# Nanobody substitutions against thiosulfate sulfurtransferase GlpE

The target is thiosulfate sulfurtransferase GlpE from the Terrabacteria group.

Target sequence: MKTISTTELETLLNADDSLNLIDVRETDEYAGGHIKQAKNVPLSEFGAKVDELDRSKPIHVICAAGGRSMNAAAYLDSLGFDVVNVDGGMMSWTGETV

Starting nanobody, numbered sequentially rather than by an antibody scheme: QLQLVESGGGLVQAGGSMRLSCAASGTIGGYEMGWHRQAPGKQRELVAKIMFKLPTYDDSVKGRFTISRDNTKNTVYLQMNSLKVEDTAVYYCAARALDDDDKEYWGQGTQVTVSS

Backbone model:
Amino acid sequence: MKTISTTELETLLNADDSLNLIDVRETDEYAGGHIKQAKNVPLSEFGAKVDELDRSKPIHVICAAGGRSMNAAAYLDSLGFDVVNVDGGMMSWTGETV
Amino acid sequence: QLQLVESGGGLVQAGGSMRLSCAASGTIGGYEMGWHRQAPGKQRELVAKIMFKLPTYDDSVKGRFTISRDNTKNTVYLQMNSLKVEDTAVYYCAARALDDDDKEYWGQGTQVTVSS
Repeated sequence: MKTISTTELETLLNADDSLNLIDVRETDEYAGGHIKQAKNVPLSEFGAKVDELDRSKPIHVICAAGGRSMNAAAYLDSLGFDVVNVDGGMMSWTGETV
Repeated sequence: QLQLVESGGGLVQAGGSMRLSCAASGTIGGYEMGWHRQAPGKQRELVAKIMFKLPTYDDSVKGRFTISRDNTKNTVYLQMNSLKVEDTAVYYCAARALDDDDKEYWGQGTQVTVSS
């Protein structure tokens, strides 16, 4: 399973605003500030939401510190997704938030 | 603090079936849920676990036991079919948080006794 840094993620987002990115933090955490391009798919609802995820391109997964996204990424990988975990999470993110 | 309470144990004849339930005091969606068992004089061992919708089973129960979860009811189940005397044990519900802390929570256990 692939892992990238938040610096690498920022580079990818600058190059492709439509990058397939999900934020698995809970809704209140997401509402408190998130990467503009990220869709919120809370971990607590993750199993129910997997069928709605875009499988046509690599899916990047972020959370607060990296633990939740690692578990979500491992699950998606087991289902055959092309998955990238974002190490360090939002706690390491220095780019813009909305 | 997640609290777990098992129910549904008891006495059953070999070849029979039994369904265990585990009620959680809070939302379980962010947890890997599982069942473990401990026979007298033995170490507690994994029986089954479920991560979101993906179950994993010990080889000794594959094809006979089914783990399932209902996140809307905060409940986990273990359907046990074709029970054998060697399935006799105290069965424990467990929850592992799917975050950086990997906190584990355990129930009190429910006795399952399989008679020949």

No experiment stands behind the structures or binding outcomes described here; all are computed predictions.

1. The first variant puts histidine in place of Lys53 in the binder's CDR2 and asparagine in place of Leu98 in CDR3; predicted affinity falls far below that of the running best, the starting design. Lys53 originally rests against target Gly47 and Leu98 against target Asn71, both on helices. The variant has no reliable bound structure. Losing leucine's nonpolar surface may be costly, but that effect cannot be separated from the histidine's.

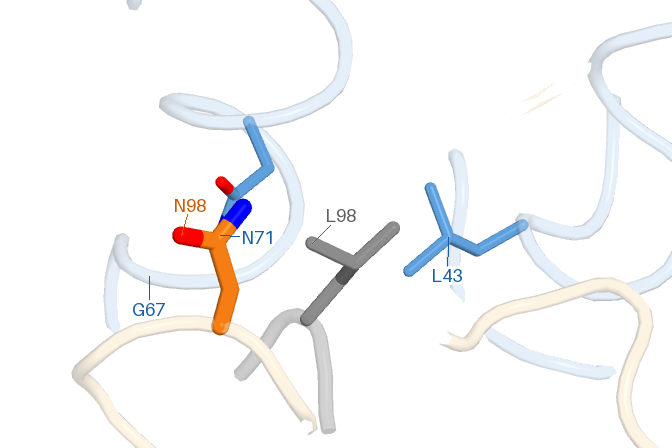
Asparagine in place of Leu98, overlaid on the earlier design's pose, with the old side chain gray, the new one orange, and target Leu43, Gly67 and Asn71 blue. In every panel, a dashed line is a polar contact in that particular model; the text counts only contacts that most of the models share.

2. With phenylalanine in place of Gly30 in CDR1 and glutamine in place of Lys53, the binder is predicted to underperform the running best. Gly30 only grazes the target loop at Leu43 and Ser44, and the variant cannot be placed with confidence. An aromatic ring might crowd that loop, or glutamine might be a poor replacement for lysine against target Gly47.

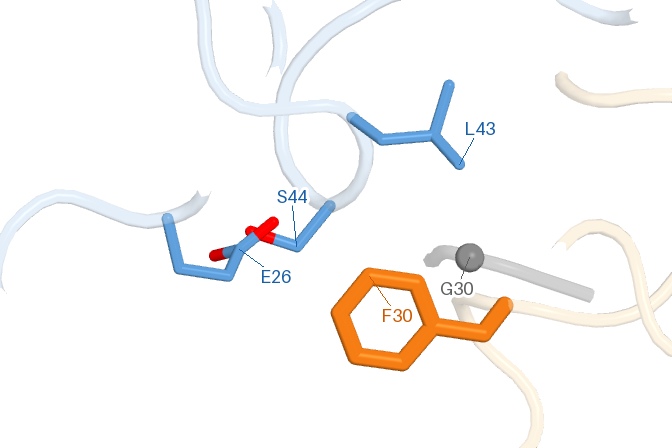
Phenylalanine in place of Gly30, with target Glu26, Leu43 and Ser44.

3. Here's the takeaway for threonine in place of Lys53: predicted binding holds about steady. Threonine, short and carrying a hydroxyl, trades lysine's packing against target Gly47 for a hydrogen bond to target Tyr75. Binder Met51 also loses its contact with target Asn71. The gain and the losses plausibly cancel, and the starting design remains the running best.

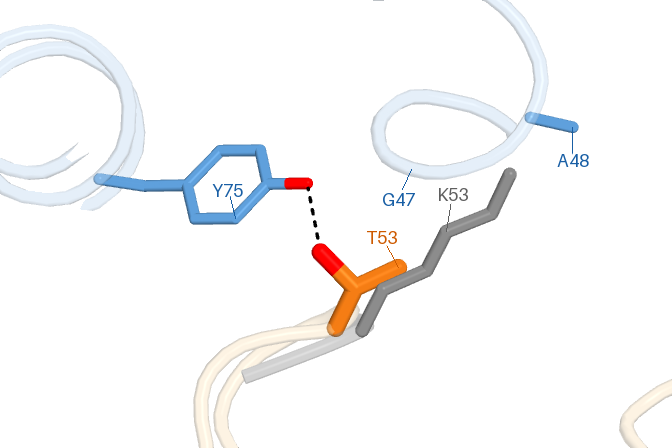
Threonine in place of Lys53, with target Gly47, Ala48 and Tyr75.

4. Asparagine in place of both Gly30 and Asp100 gives what is predicted to be a far poorer binder than the running best. Asp100, in CDR3, hydrogen-bonds to the backbone of target Gly67. A neutral amide is generally a weaker acceptor than a carboxylate, so that bond may suffer. No trustworthy structure emerges to show this, however, and the CDR1 substitution could also be responsible.

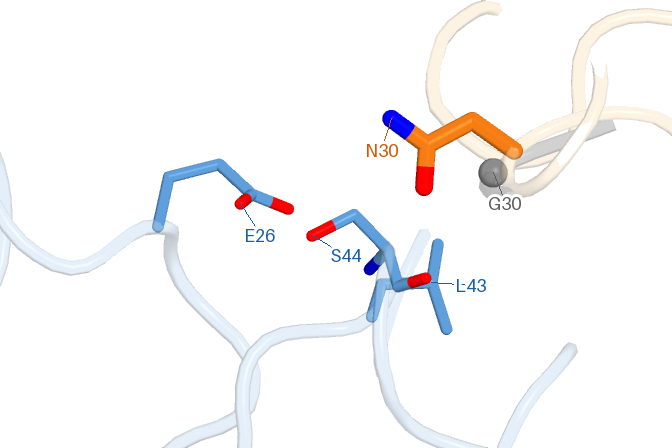
Asparagine in place of Gly30, with target Glu26, Leu43 and Ser44.

5. It seems that serine in place of Gly29 and arginine in place of Lys53, when added to the running best, are unfavorable to modelled binding. Gly29, in CDR1, lies at the fringe of target Leu43 and Ser44. Arginine keeps lysine's positive charge, so retaining that charge near target Gly47 is not enough to protect this pair. The variant's position on the target is uncertain, which leaves the cause open.

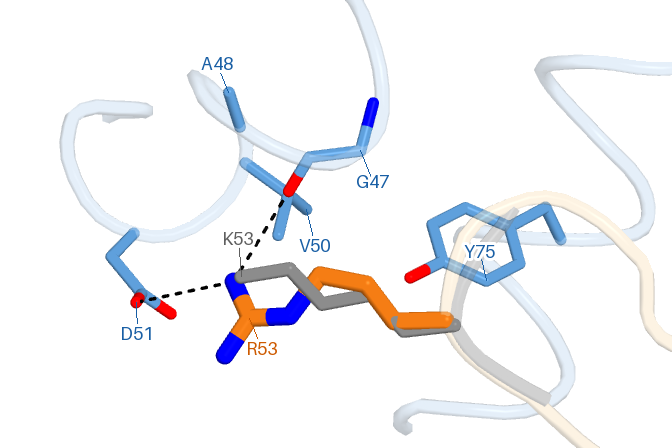
Arginine in place of Lys53, with target Gly47, Ala48, Val50, Asp51 and Tyr75.

6. This variant carries alanine in place of Gly29 and tyrosine in place of Asp99; computed affinity drops sharply relative to the running best. Asp99, in CDR3, lies against target Arg68, where a negative charge is chemically well suited. Tyrosine removes the charge and adds bulk, while alanine restricts the CDR1 backbone. Either could matter, and there is no dependable model of the complex to consult.

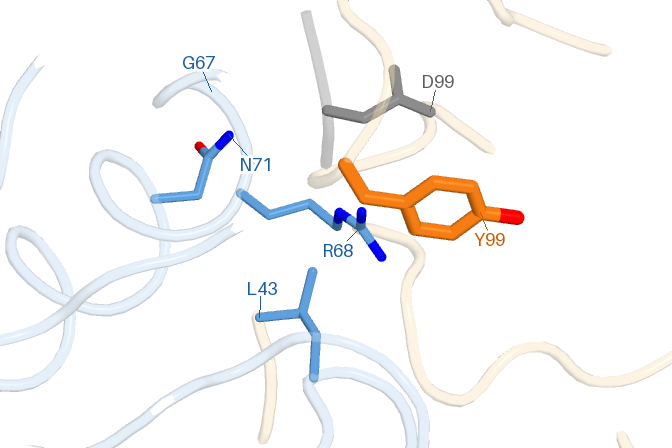
Tyrosine in place of Asp99, overlaid on the earlier design's pose, with target Leu43, Gly67, Arg68 and Asn71.

7. With arginine in place of Gly29 and glutamate in place of Leu98, the binder is expected to underperform the running best by a wide margin. No convincing bound arrangement is found. Leu98 packs against target Asn71, and a carboxylate there may pay a price for shedding water. The long arginine beside target Leu43 and Ser44 is another possible cause.

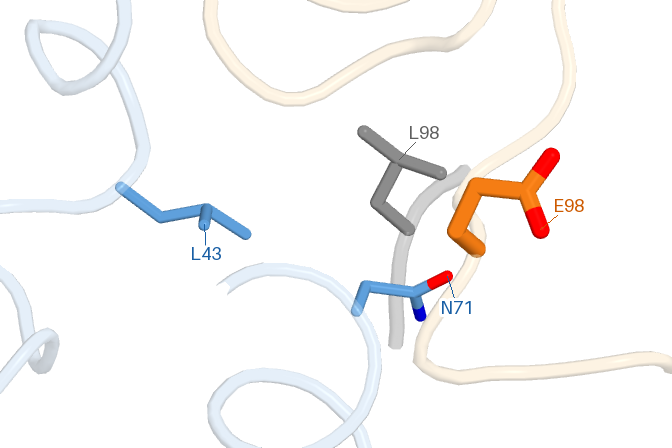
Glutamate in place of Leu98, overlaid on the earlier design's pose, with target Leu43 and Asn71.

8. The takeaway for glutamine in place of Gly30 together with threonine in place of Lys53 is that predicted binding improves. Gln30 packs against target Leu43 and Ser44, which glycine hardly reaches. Thr53 hydrogen-bonds to target Tyr75 and this time also touches Gly47. Elsewhere in the binder, Met51 gains contact with Tyr75 and Phe52 loses contact with Gly47. Since threonine alone makes little difference in variant 3, the gain appears to need the substitution at position 30, acting alone or with Thr53. Both are carried forward in the new running best.

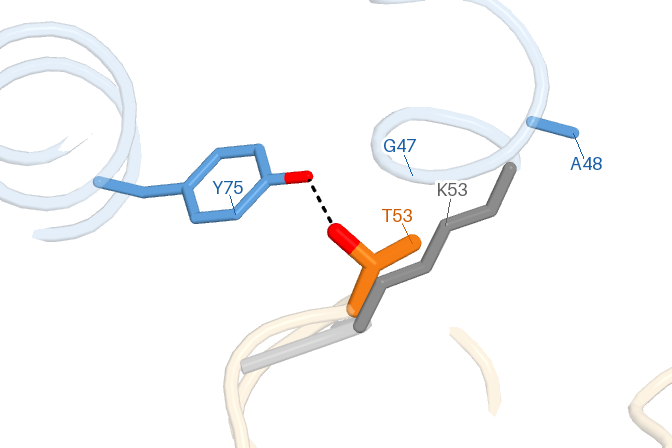
Threonine in place of Lys53 in variant 8, with target Gly47, Ala48 and Tyr75.

9. Tryptophan in place of Asp99 makes for a much poorer binder than the running best, according to the prediction. In the running best, Asp99 only brushes target Gly67, Arg68 and Asn71, yet replacing it leaves no well-defined complex. Its charge may attract Arg68 without close packing, or the large indole may not fit. A lightly contacting residue is not necessarily free to change.

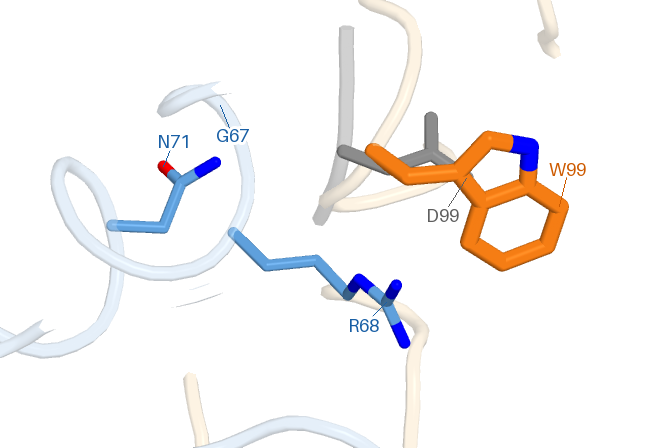
Tryptophan in place of Asp99, with target Gly67, Arg68 and Asn71.

10. Alanine in place of Gln30 appears favorable to predicted binding. Ala30 keeps the packing against target Leu43 and gives up that against Ser44, so the contacts alone do not explain the gain. A methyl group may be enough to meet the nonpolar leucine, without the cost of immobilizing and partly desolvating a long polar chain. This variant, with Ala30 and Thr53, becomes the running best.

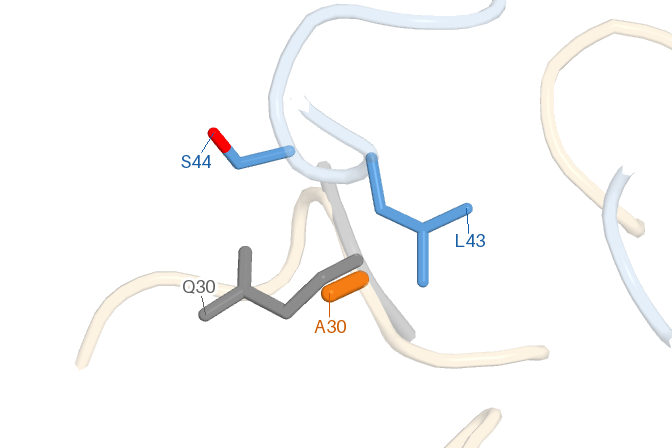
Alanine in place of Gln30, with target Leu43 and Ser44.

11. This variant has serine in place of Gly29 and leucine in place of Phe52; predicted affinity is greatly decreased relative to the running best. Phe52, in CDR2, spans a hydrophobic patch formed by target Leu43, Phe46 and Tyr75. Leucine still meets the two aromatic residues but loses Leu43, while Ser29 gains packing against target Ser44. Poorer coverage of the patch is a reasonable explanation, though losing the flexible glycine may contribute.

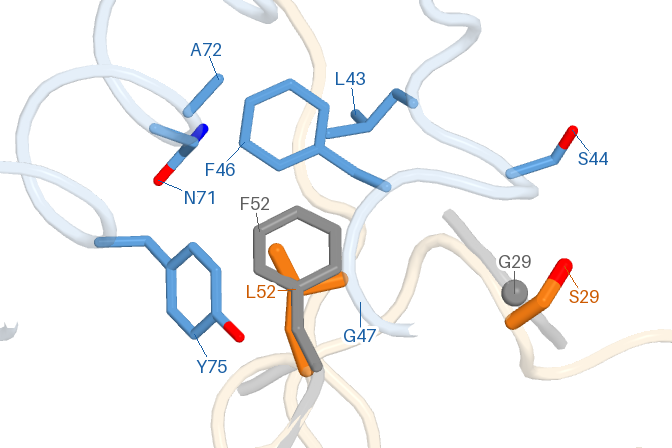
Leucine in place of Phe52 and serine in place of Gly29, with target residues including Leu43, Ser44, Phe46 and Tyr75.

12. With tyrosine in place of Leu98, the binder is computed to fall well short of the running best. Leucine fits against target Asn71, whereas the tyrosine variant finds no credible placement. As a lone substitution, this shows that position 98 is itself sensitive. The rigid ring, its hydroxyl or both may be ill suited to the space beside that helix.

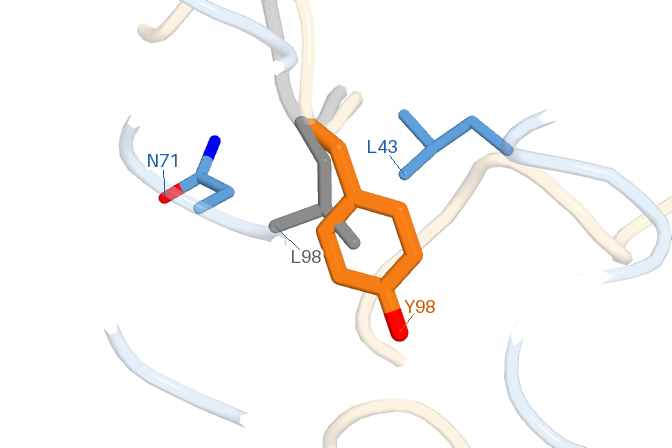
Tyrosine in place of Leu98, with target Leu43 and Asn71.

13. Here's the takeaway for leucine in place of Ala30 and valine in place of Leu54: modelled binding deteriorates severely. Leu30 reaches target Ser44 as well as Leu43. In CDR2, Val54 keeps leucine's contact with target Tyr75 and adds Leu79. Binder Phe52 and Asp99 gain packing against target Gly47 and Arg68 respectively, and binder Leu98 gains a backbone hydrogen bond to target Asn71. Meanwhile binder Met51 loses Asn71, and binder Thr53 loses Gly47. Such scattered changes suggest a shifted fit, but they do not explain so large a drop or show which substitution causes it.

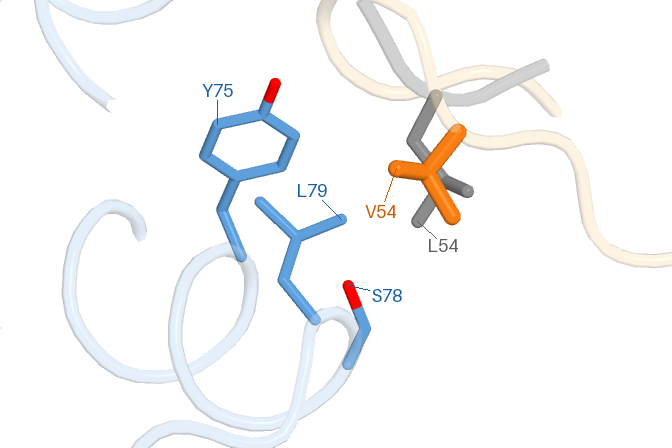
Valine in place of Leu54, with target Tyr75, Ser78 and Leu79.

14. Tyrosine in place of Leu54 yields a binder expected to be far weaker than the running best. Leu54 leans on target Tyr75, which binder Phe52 and Thr53 also engage. Two tyrosine rings can stack in principle, but this variant gives no reliable bound model. A larger, more polar side chain may disturb the arrangement of CDR2 around the target's ring.

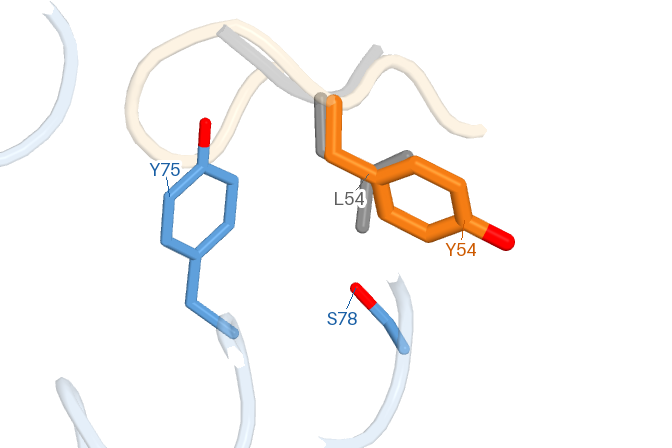
Tyrosine in place of Leu54, with target Tyr75 and Ser78.

15. It seems that phenylalanine in place of Leu98 is strongly unfavorable to predicted binding. The ring keeps contact with target Asn71 and extends to target Leu43, but binder Met51 loses its own packing against Asn71. Phenylalanine may therefore gain its reach at a neighbor's expense. Taken with variant 12, this points to aromatic size or shape as the problem, since the penalty appears with or without a hydroxyl.

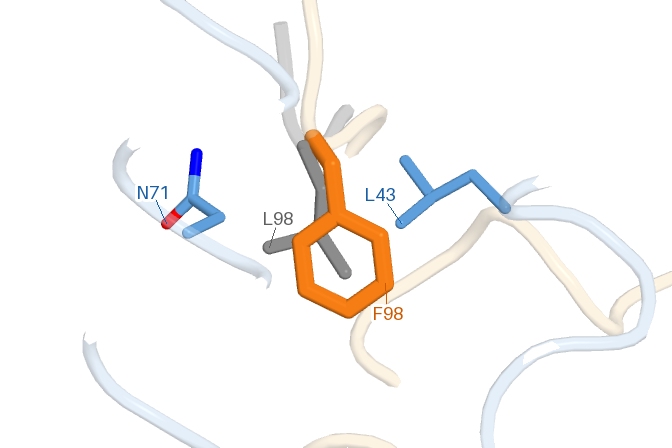
Phenylalanine in place of Leu98, with target Leu43 and Asn71.

16. This variant places isoleucine in place of Phe52 and histidine in place of Asp99; computed affinity is far lower than that of the running best. Its binding geometry is unresolved. Isoleucine may cover target Leu43, Phe46 and Tyr75 less well than a flat ring does, and histidine removes the negative charge near target Arg68. Both readings agree with earlier variants, but neither is isolated here.

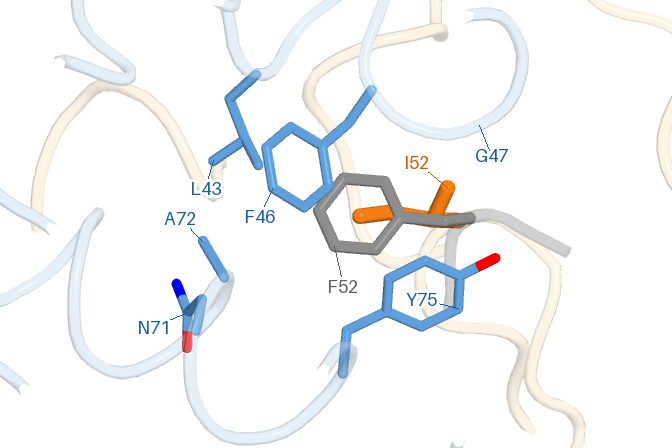
Isoleucine in place of Phe52, with target residues including Leu43, Phe46 and Tyr75.

The best design overall is variant 10, which has alanine in place of the original Gly30 and threonine in place of Lys53. It is predicted to bind far better than the starting nanobody, and its interface is modelled with moderate confidence.

Final sequence: QLQLVESGGGLVQAGGSMRLSCAASGTIGAYEMGWHRQAPGKQRELVAKIMFTLPTYDDSVKGRFTISRDNTKNTVYLQMNSLKVEDTAVYYCAARALDDDDKEYWGQGTQVTVSS

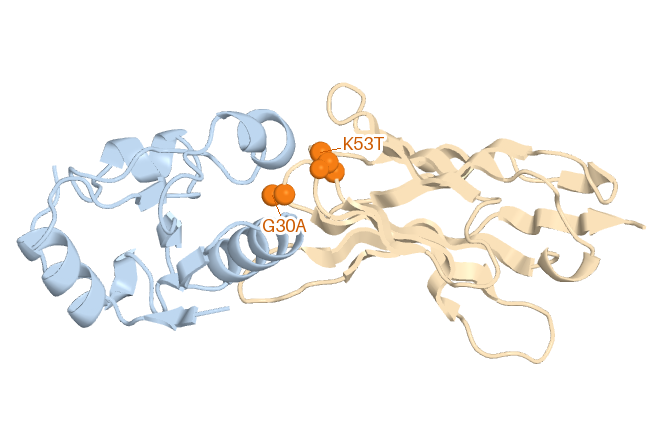
The whole final complex, with the target pale blue, the binder pale orange, and the side chains that differ from the start, Ala30 and Thr53, as orange spheres.

Against this target, the predictions favor a binder whose CDR2 gathers around the patch of Leu43, Phe46 and Tyr75. Binder Phe52 spans the patch with an aromatic ring, and Leu54 adds aliphatic packing against Tyr75. Thr53 supplies a compact hydrogen-bonding partner for Tyr75 while touching target Gly47, though it brings no gain alone. Alongside Thr53, the best choice tried at CDR1 position 30 is alanine, a small nonpolar residue against target Leu43. Binder Met51 and Leu98 provide nonaromatic, hydrophobic packing against target Asn71. The favored CDR3 also keeps its acidic residues, with Asp99 near target Arg68 and Asp100 hydrogen-bonded to the backbone of target Gly67.

The predictions argue most clearly against aromatic replacements in the binder: tyrosine at 54, tyrosine or phenylalanine at 98, and tryptophan at 99. They also favor keeping Gly29, Phe52 and Asp100, with less certainty because those residues change only in paired substitutions. Extra contacts are an unreliable guide here, and side chains that leave their neighbors' fit largely intact appear the safer choice.